# Substitutions in a minibinder against the WbuC cupin protein

The target is the cupin fold metalloprotein WbuC cupin domain-containing protein from Bacteroidales.

Target sequence: MIIDNIFIEALLEQATKSERRRANYDLRTSDNDLSQRMLNVLLPSTQIPIHRHKETTETVIVLSGRLIEVFYDENGKEYVRYDLCPADGRFGIQVPQGTWHTIIVSEPCIIFESKDGAYHPLNSDDVQVSVK

Starting minibinder sequence: GRRFLITDRSPKRRDAQGRAYFVLVGYDVDDPDPDTTVVIIHYPDDPDDPDAVDGEYELYEVNQ

Backbone model:
């Protein structure tokens, strides 16, 4: 298979037409493939809480659109944000293991994401609410 | 509606305005996705009732 503009636009259309406005494409080669990697569609309706992955570092590459990654300290205070847009020459980010983060999606966005380890579901202590 | 199985629940927390809330995590029973955690932020009307189901809920889905 080739990941080209035709493939990406089809995935975007799938998300736009879906009731939950979501689409992803699993790039693992089997259920036993421990290399977590996927294509993911992010729409302006996408919202996720501030969360962390205790055991994995995540790599995110923006293939199309724009994505803001926001990093927080242990107290829910933002300390940095990164505006990722391939048209402006900012292609991707590493989210280090244990980093509190969320995203802001202002326009349809398609990413490649990978983790350096096996799947680990979040626990309730892996989520926080931002401080204003 | 959608049905969720809750696998973990935080102790009571307070936000910056002093409002009590709980973090619940689990998965969608009717559309299970092993790469997605369901996260619910529950703001109960009575935070001292351990069985309270009233109040506000925020629902999120987080890819793993």
């Amino acid at each position: 298979m080739i990941i080209d503009n035709i493939f990406i636009e089809a995935l975007l259309e799938q998300a736009t037409k879906s009731e939950r406005r979501r689409a992803n494409y699993d790039l693992r080669t089997s259920d036993n493939d421990l290399s977590q990697r996927m294509l993911n569609v992010l729409l302006p309706s996408t919202q996720i809480p501030i969360h962390r992955h205790k055991e994995t570092t995540e790599t995110v590459i923006v293939l199309s659109g724009r994505l803001i990654e926001v990093f927080y300290d242990e107290n829910g205070k933002e300390y940095v944000r990164y505006d990722l847009c391939p048209a402006d020459g900012r292609f991707g980010i590493q989210v280090p293991q244990g980093t509190w983060h969320t995203i802001i999606v202002s326009e349809p966005c398609i990413i490649f994401e990978s983790k350096d380890g096996a799947y680990h579901p979040l626990n309730s202590d892996d989520v926080q609410v931002s401080v204003k | 509606g959608r049905r969720f199985l809750i696998t973990d629940r935080s102790p009571k927390r307070r936000d910056a305005q002093g409002r009590a809330y709980f973090v619940l995590v689990g998965y969608d029973v009717d559309d299970p996705d092993p790469d997605t955690t369901v996260v619910i932020i529950h703001y109960p009307d009575d935070p001292d009732d351990p069985d309270a189901v009233d109040g506000e809920y925020e629902l999120y889905e987080v890819n793993q």

Every binding outcome here is computed from the interface of a predicted structure, and nothing is measured.

Step 1. If the binder undergoes the substitution tyrosine 60 to tryptophan, its complex is predicted to form less readily than that of the starting design, the initial reference. Both rings lie against target Gln47, Ile48 and Pro49, and binder Gln17 even gains a hydrogen bond to the backbone of target Lys132. The contacts do not explain the decline.

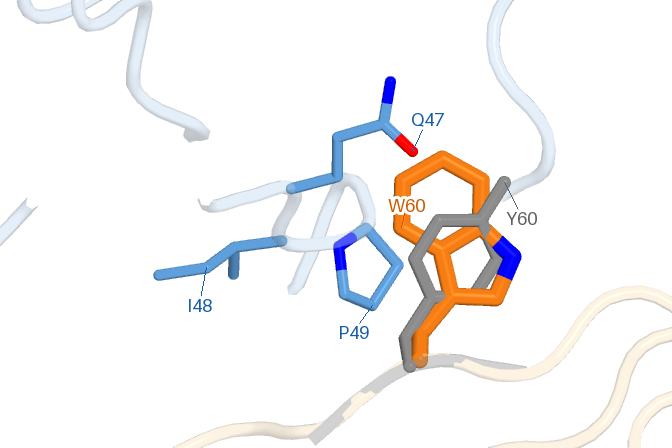
Tyrosine 60 to tryptophan, with the old side chain gray, the new one orange, and target Gln47, Ile48 and Pro49 blue. Dashes in these pictures mark polar contacts in a single prediction; the text counts only contacts that most of the models share.

Step 2. With proline 34 to methionine, predicted binding comes out about equal to the reference, which is kept. This loop position loses its backbone hydrogen bond to target Tyr119, and binder Asp33 and Asp35 lose salt bridges to target Arg22 and Arg28, respectively. Those links appear dispensable here.

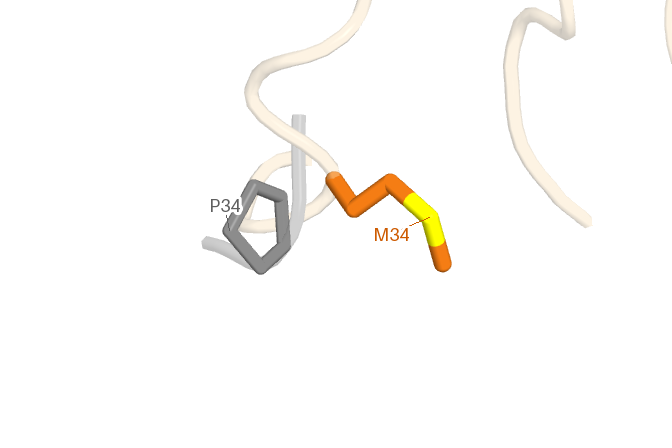
Proline 34 to methionine, with no target residue close enough to draw.

Step 3. Against the reference, valine 62 to isoleucine is predicted to leave binding essentially unchanged, and valine stays. Either side chain meets target Ile48, Pro49, His51 and Leu122, so the extra carbon seems to fit without adding anything.

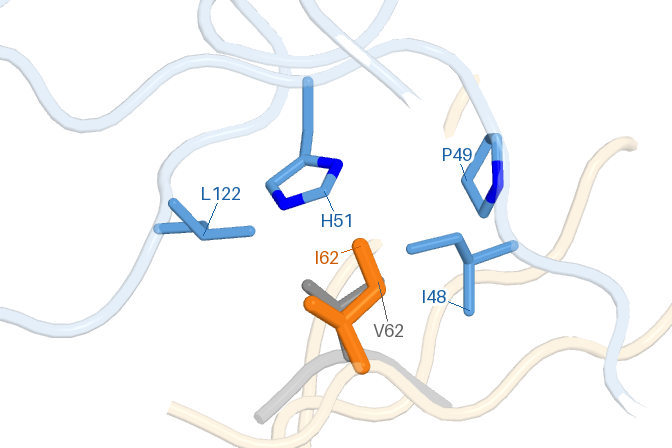
Valine 62 to isoleucine, with target Ile48, Pro49, His51 and Leu122.

Step 4. After valine 39 to tryptophan, the complex is expected to form far less readily. Valine reaches from its strand to target Pro49 and Val127, whereas the variant cannot be placed reliably on the target. The bulky indole probably overfills this space.

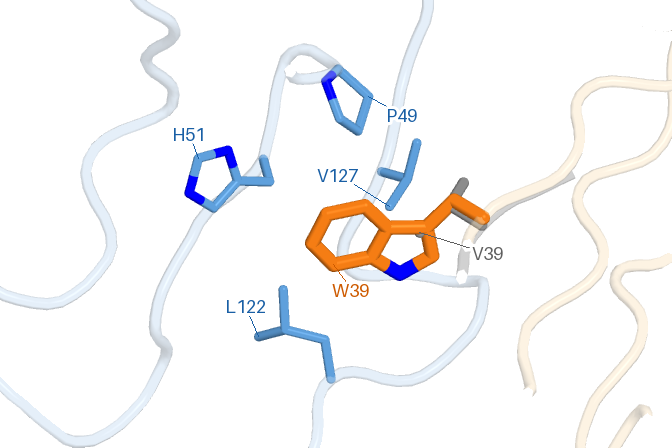
Valine 39 to tryptophan, with target Pro49, His51, Leu122 and Val127.

Step 5. With arginine 2 to glutamate, modelled binding is about level with the reference, which stands. Binder Arg2 lies against the similarly charged target Arg20. Glutamate removes that possible repulsion but finds no lasting partner.

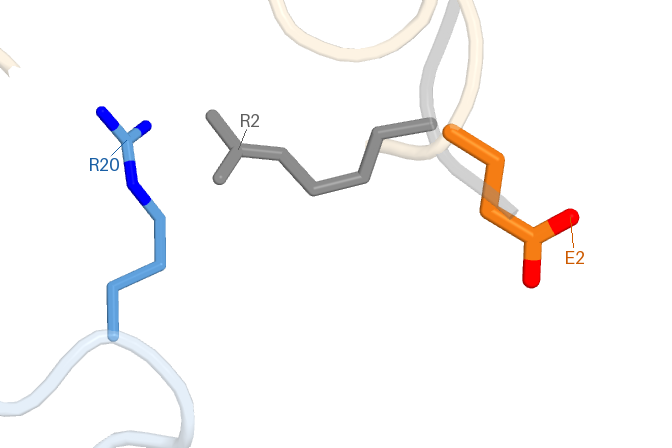
Arginine 2 to glutamate, beside target Arg20.

Step 6. Arginine 13 to glutamate and tyrosine 21 to alanine together are predicted to make a poorer binder than the reference. Binder Arg13 hydrogen-bonds to the target backbone at Ser124 and Val127, but glutamate cannot donate such bonds and only rests against target Val129. Binder Ala21 keeps tyrosine's contact with that valine, while binder Asp28 loses its salt bridge to target Arg20. The missing hydrogen bonds are a plausible cause, though neither substitution is isolated.

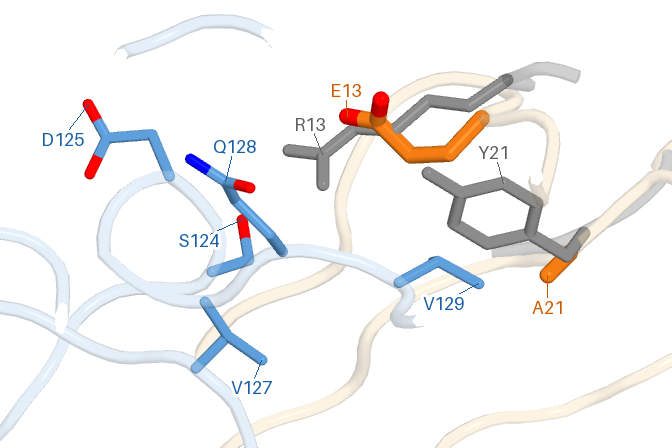
Arginine 13 to glutamate and tyrosine 21 to alanine, with target Ser124, Val127 and Val129.

Step 7. If the binder changes threonine 36 to alanine, the modelled complex forms about as readily, and the reference holds. The hydroxyl's hydrogen bond to target Arg22 disappears, but binder Asn63 gains one to that arginine, perhaps compensating.

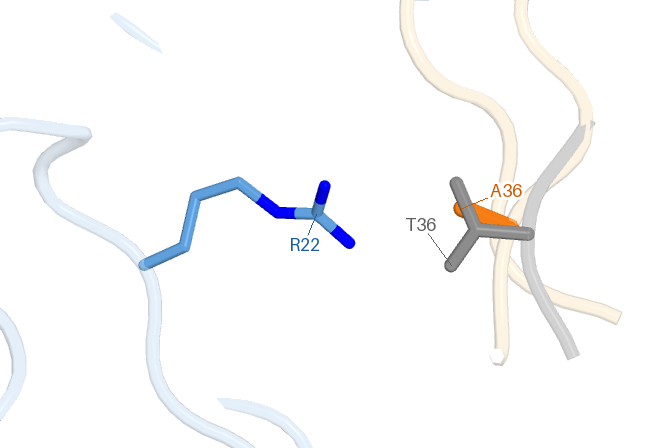
Threonine 36 to alanine, beside target Arg22.

Step 8. With glutamate 61 to tyrosine, computed binding roughly matches the reference, so glutamate remains. Salt bridges to target Arg20 and Arg22 give way to a ring lying against Arg20. This position apparently does not require a charge.

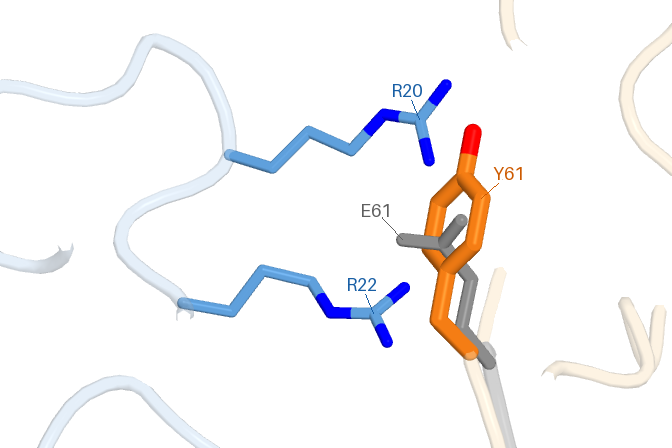
Glutamate 61 to tyrosine, with target Arg20 and Arg22.

Step 9. Threonine 37 to glutamine is predicted to make a better binder, which becomes the reference. Glutamine keeps this strand position's contact with target Leu122 and the hydrogen bond to its backbone, and also reaches target Pro121. Binder Thr36 settles against target Arg22. The longer side chain's reach may outweigh losses elsewhere, including the salt bridge from binder Asp35 to target Arg28.

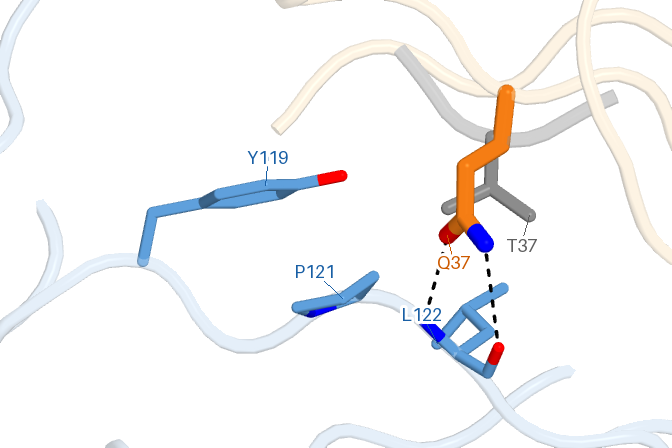
Threonine 37 to glutamine, with target Tyr119, Pro121 and Leu122.

Step 10. After tyrosine 60 to arginine, the complex is predicted to form far less readily. Tyrosine covers target Gln47, Ile48 and Pro49, but with arginine no dependable bound arrangement emerges. A flexible, charged chain is probably a poor match for this largely nonpolar patch.

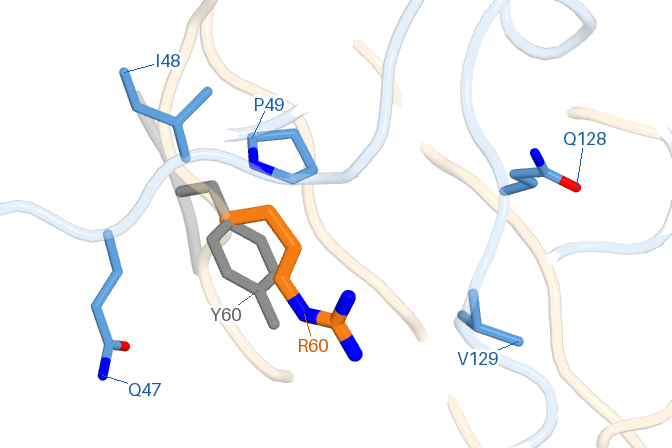
Tyrosine 60 to arginine, laid onto the earlier design's pose, with target Gln47, Ile48, Pro49, Gln128 and Val129.

Step 11. With aspartate 35 to lysine and glutamate 61 to aspartate, predicted binding comes out stronger, and both enter the reference. Binder Asp35 sits near the like-charged target Asp26. Lysine instead hydrogen-bonds to target Gln36 and lies against target Tyr119, bonding to it through its own backbone, although it is near the positive target Arg28. Binder Asp61 keeps the salt bridge to target Arg22 but not Arg20. Binder Asp31 also gains a bridge to target Arg22, while binder Asp33 trades its own for a hydrogen bond to target Asn24. Neither substitution can be credited alone.

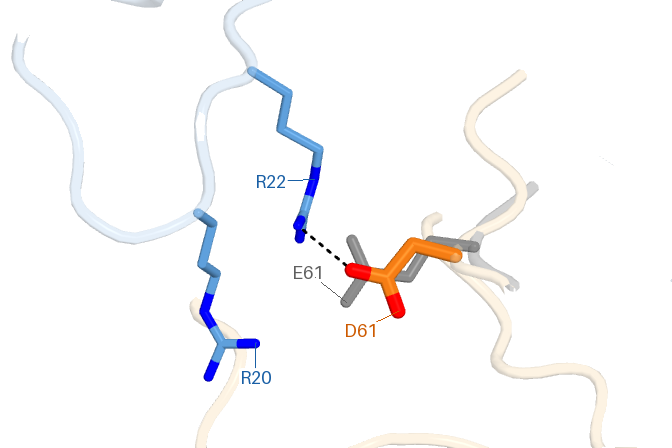
Glutamate 61 to aspartate, with target Arg20 and Arg22.

Step 12. Against the reference, tyrosine 60 to glutamine is predicted to leave a far poorer binder. Glutamine still meets target Gln47 and Pro49 but loses Ile48, and new bonds from binder Asp61 to target Arg20 and Gln47 do not make up for the change. The patch seems to favor tyrosine's particular size and flat face, since tryptophan also falls short.

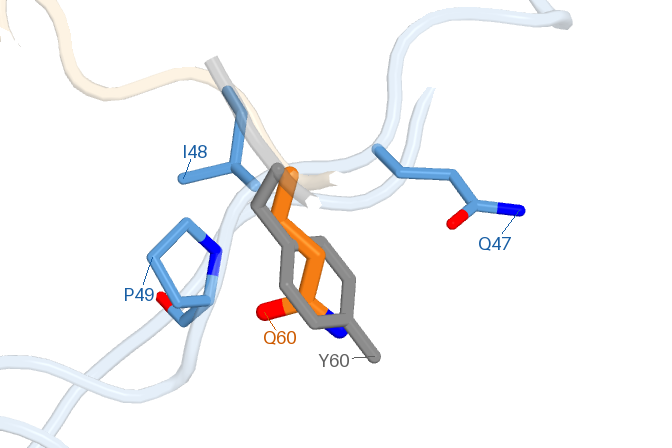
Tyrosine 60 to glutamine, with target Gln47, Ile48 and Pro49.

Step 13. If the binder changes arginine 3 to glutamate, the complex is expected to form about as readily, and the reference stays. Neither loop residue engages the target consistently, which likely explains why reversing the charge matters little.

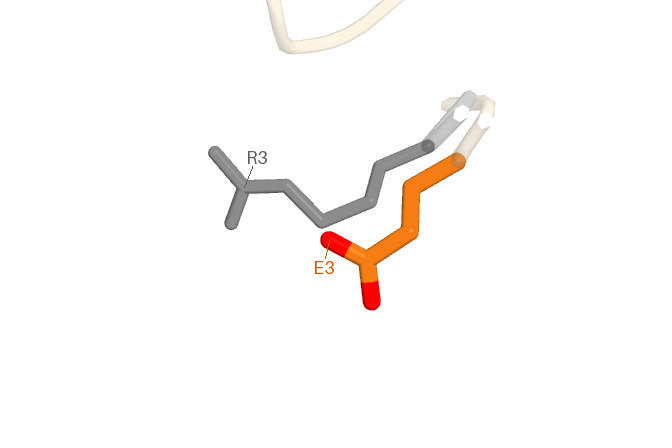
Arginine 3 to glutamate, with no target residue within drawing range.

Step 14. With glutamine 17 to serine and lysine 35 to histidine, predicted binding is about equal to the reference, and neither is kept. Position 17 loses only a glancing contact with target Lys132. Histidine stays against target Tyr119 without the hydrogen bonds to it and to target Gln36, suggesting that those bonds are not essential.

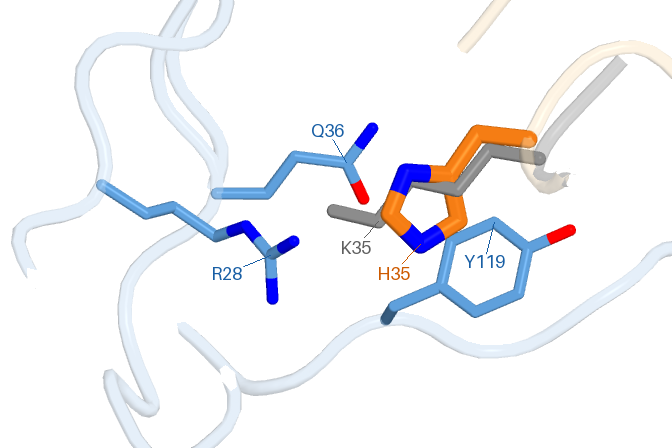
Lysine 35 to histidine, with target Arg28, Gln36 and Tyr119.

Step 15. Glutamine 17 to phenylalanine is predicted to leave binding much the same and is not carried forward. Both residues merely graze target Lys132, so the ring seems to find little surface to cover.

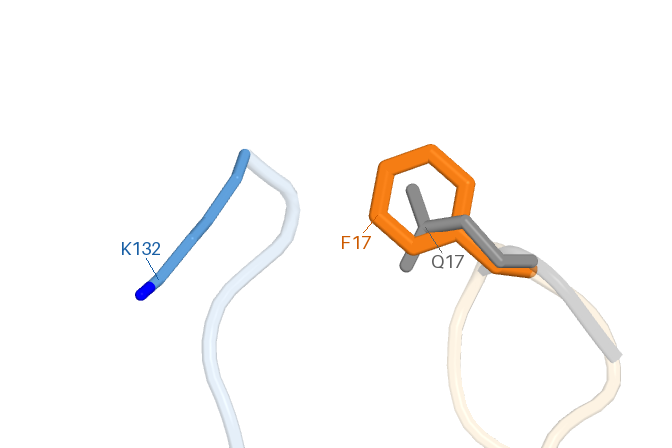
Glutamine 17 to phenylalanine, beside target Lys132.

Step 16. After aspartate 33 to lysine, the modelled complex forms less readily. The hydrogen bond to target Asn24 goes, lysine lies against target Arg22, and binder Asp31 loses its salt bridge to target Arg20, although binder Asp61 gains one. A positive charge beside these arginines probably unsettles the binder's loop.

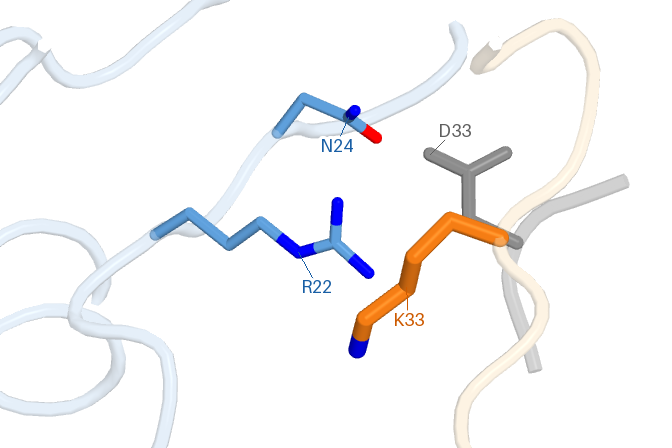
Aspartate 33 to lysine, with target Arg22 and Asn24.

Step 17. Arginine 13 to glutamine with tyrosine 43 to isoleucine is predicted to give a far poorer binder than the reference. Neither new residue holds on to the target. Position 13 loses its hydrogen bonds to the backbone of target Ser124 and Val127, and position 43 a faint contact with target Val129. Binder Asp33 also lets go of target Asn24. As in step 6, losing arginine is a likely cause but is not tested alone.

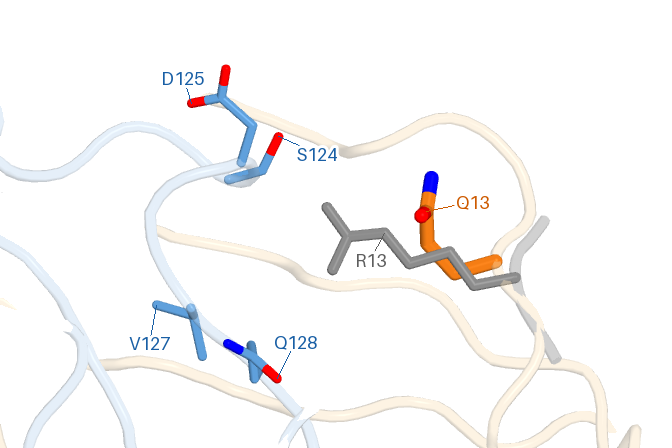
Arginine 13 to glutamine, with target Ser124, Asp125, Val127 and Gln128.

Step 18. With arginine 3 to glutamate and valine 53 to glutamate, computed binding is about level with the reference, which is retained. Neither loop position has a lasting target partner before or after, so the added negative charge seems to go unused.

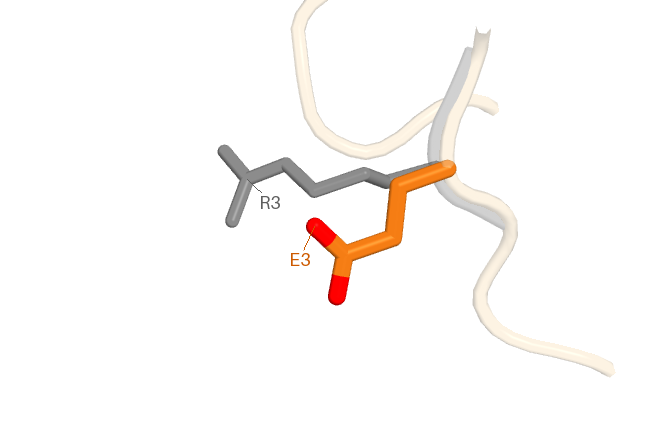
Arginine 3 to glutamate, with no target residue near enough to show.

The best design is the reference from step 11, carrying threonine 37 to glutamine, aspartate 35 to lysine and glutamate 61 to aspartate. It is predicted to bind far better than the start, and its interface is modelled with confidence.

Final sequence: GRRFLITDRSPKRRDAQGRAYFVLVGYDVDDPDPKTQVVIIHYPDDPDDPDAVDGEYELYDVNQ

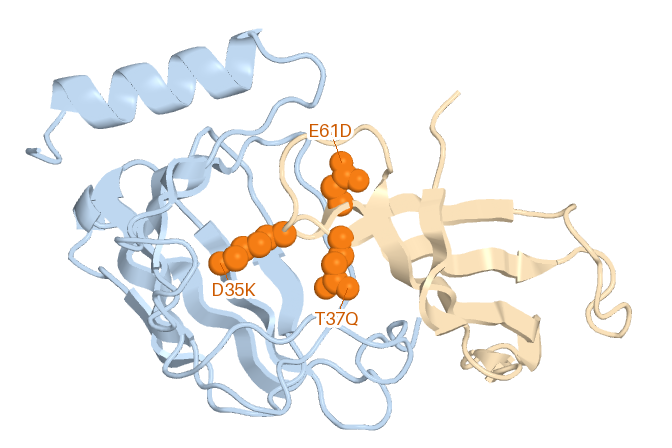
The whole final complex, with the target pale blue, the binder pale orange, and side chains that differ from the start as orange spheres.

The predictions favor a close fit around target Pro49: tyrosine at binder position 60, a compact nonpolar residue such as valine at 39, and valine or isoleucine at 62. Along the target's C-terminal loop, they favor glutamine at binder position 37, against target Pro121 and Leu122, and probably arginine at 13 to donate hydrogen bonds to the target backbone.

Near target Arg20 and Arg22, the favored design presents binder Asp28, Asp31, Asp33 and Asp61, though individual salt bridges often appear dispensable. Binder Lys35 and Asp61 are favored as a pair, with histidine tolerated at 35. The substitutions tried at binder positions 2, 3, 17, 34, 36 and 53 make little predicted difference. The predictions argue against bulk at 39, replacing Tyr60, a positive charge at 33, and combinations that remove Arg13.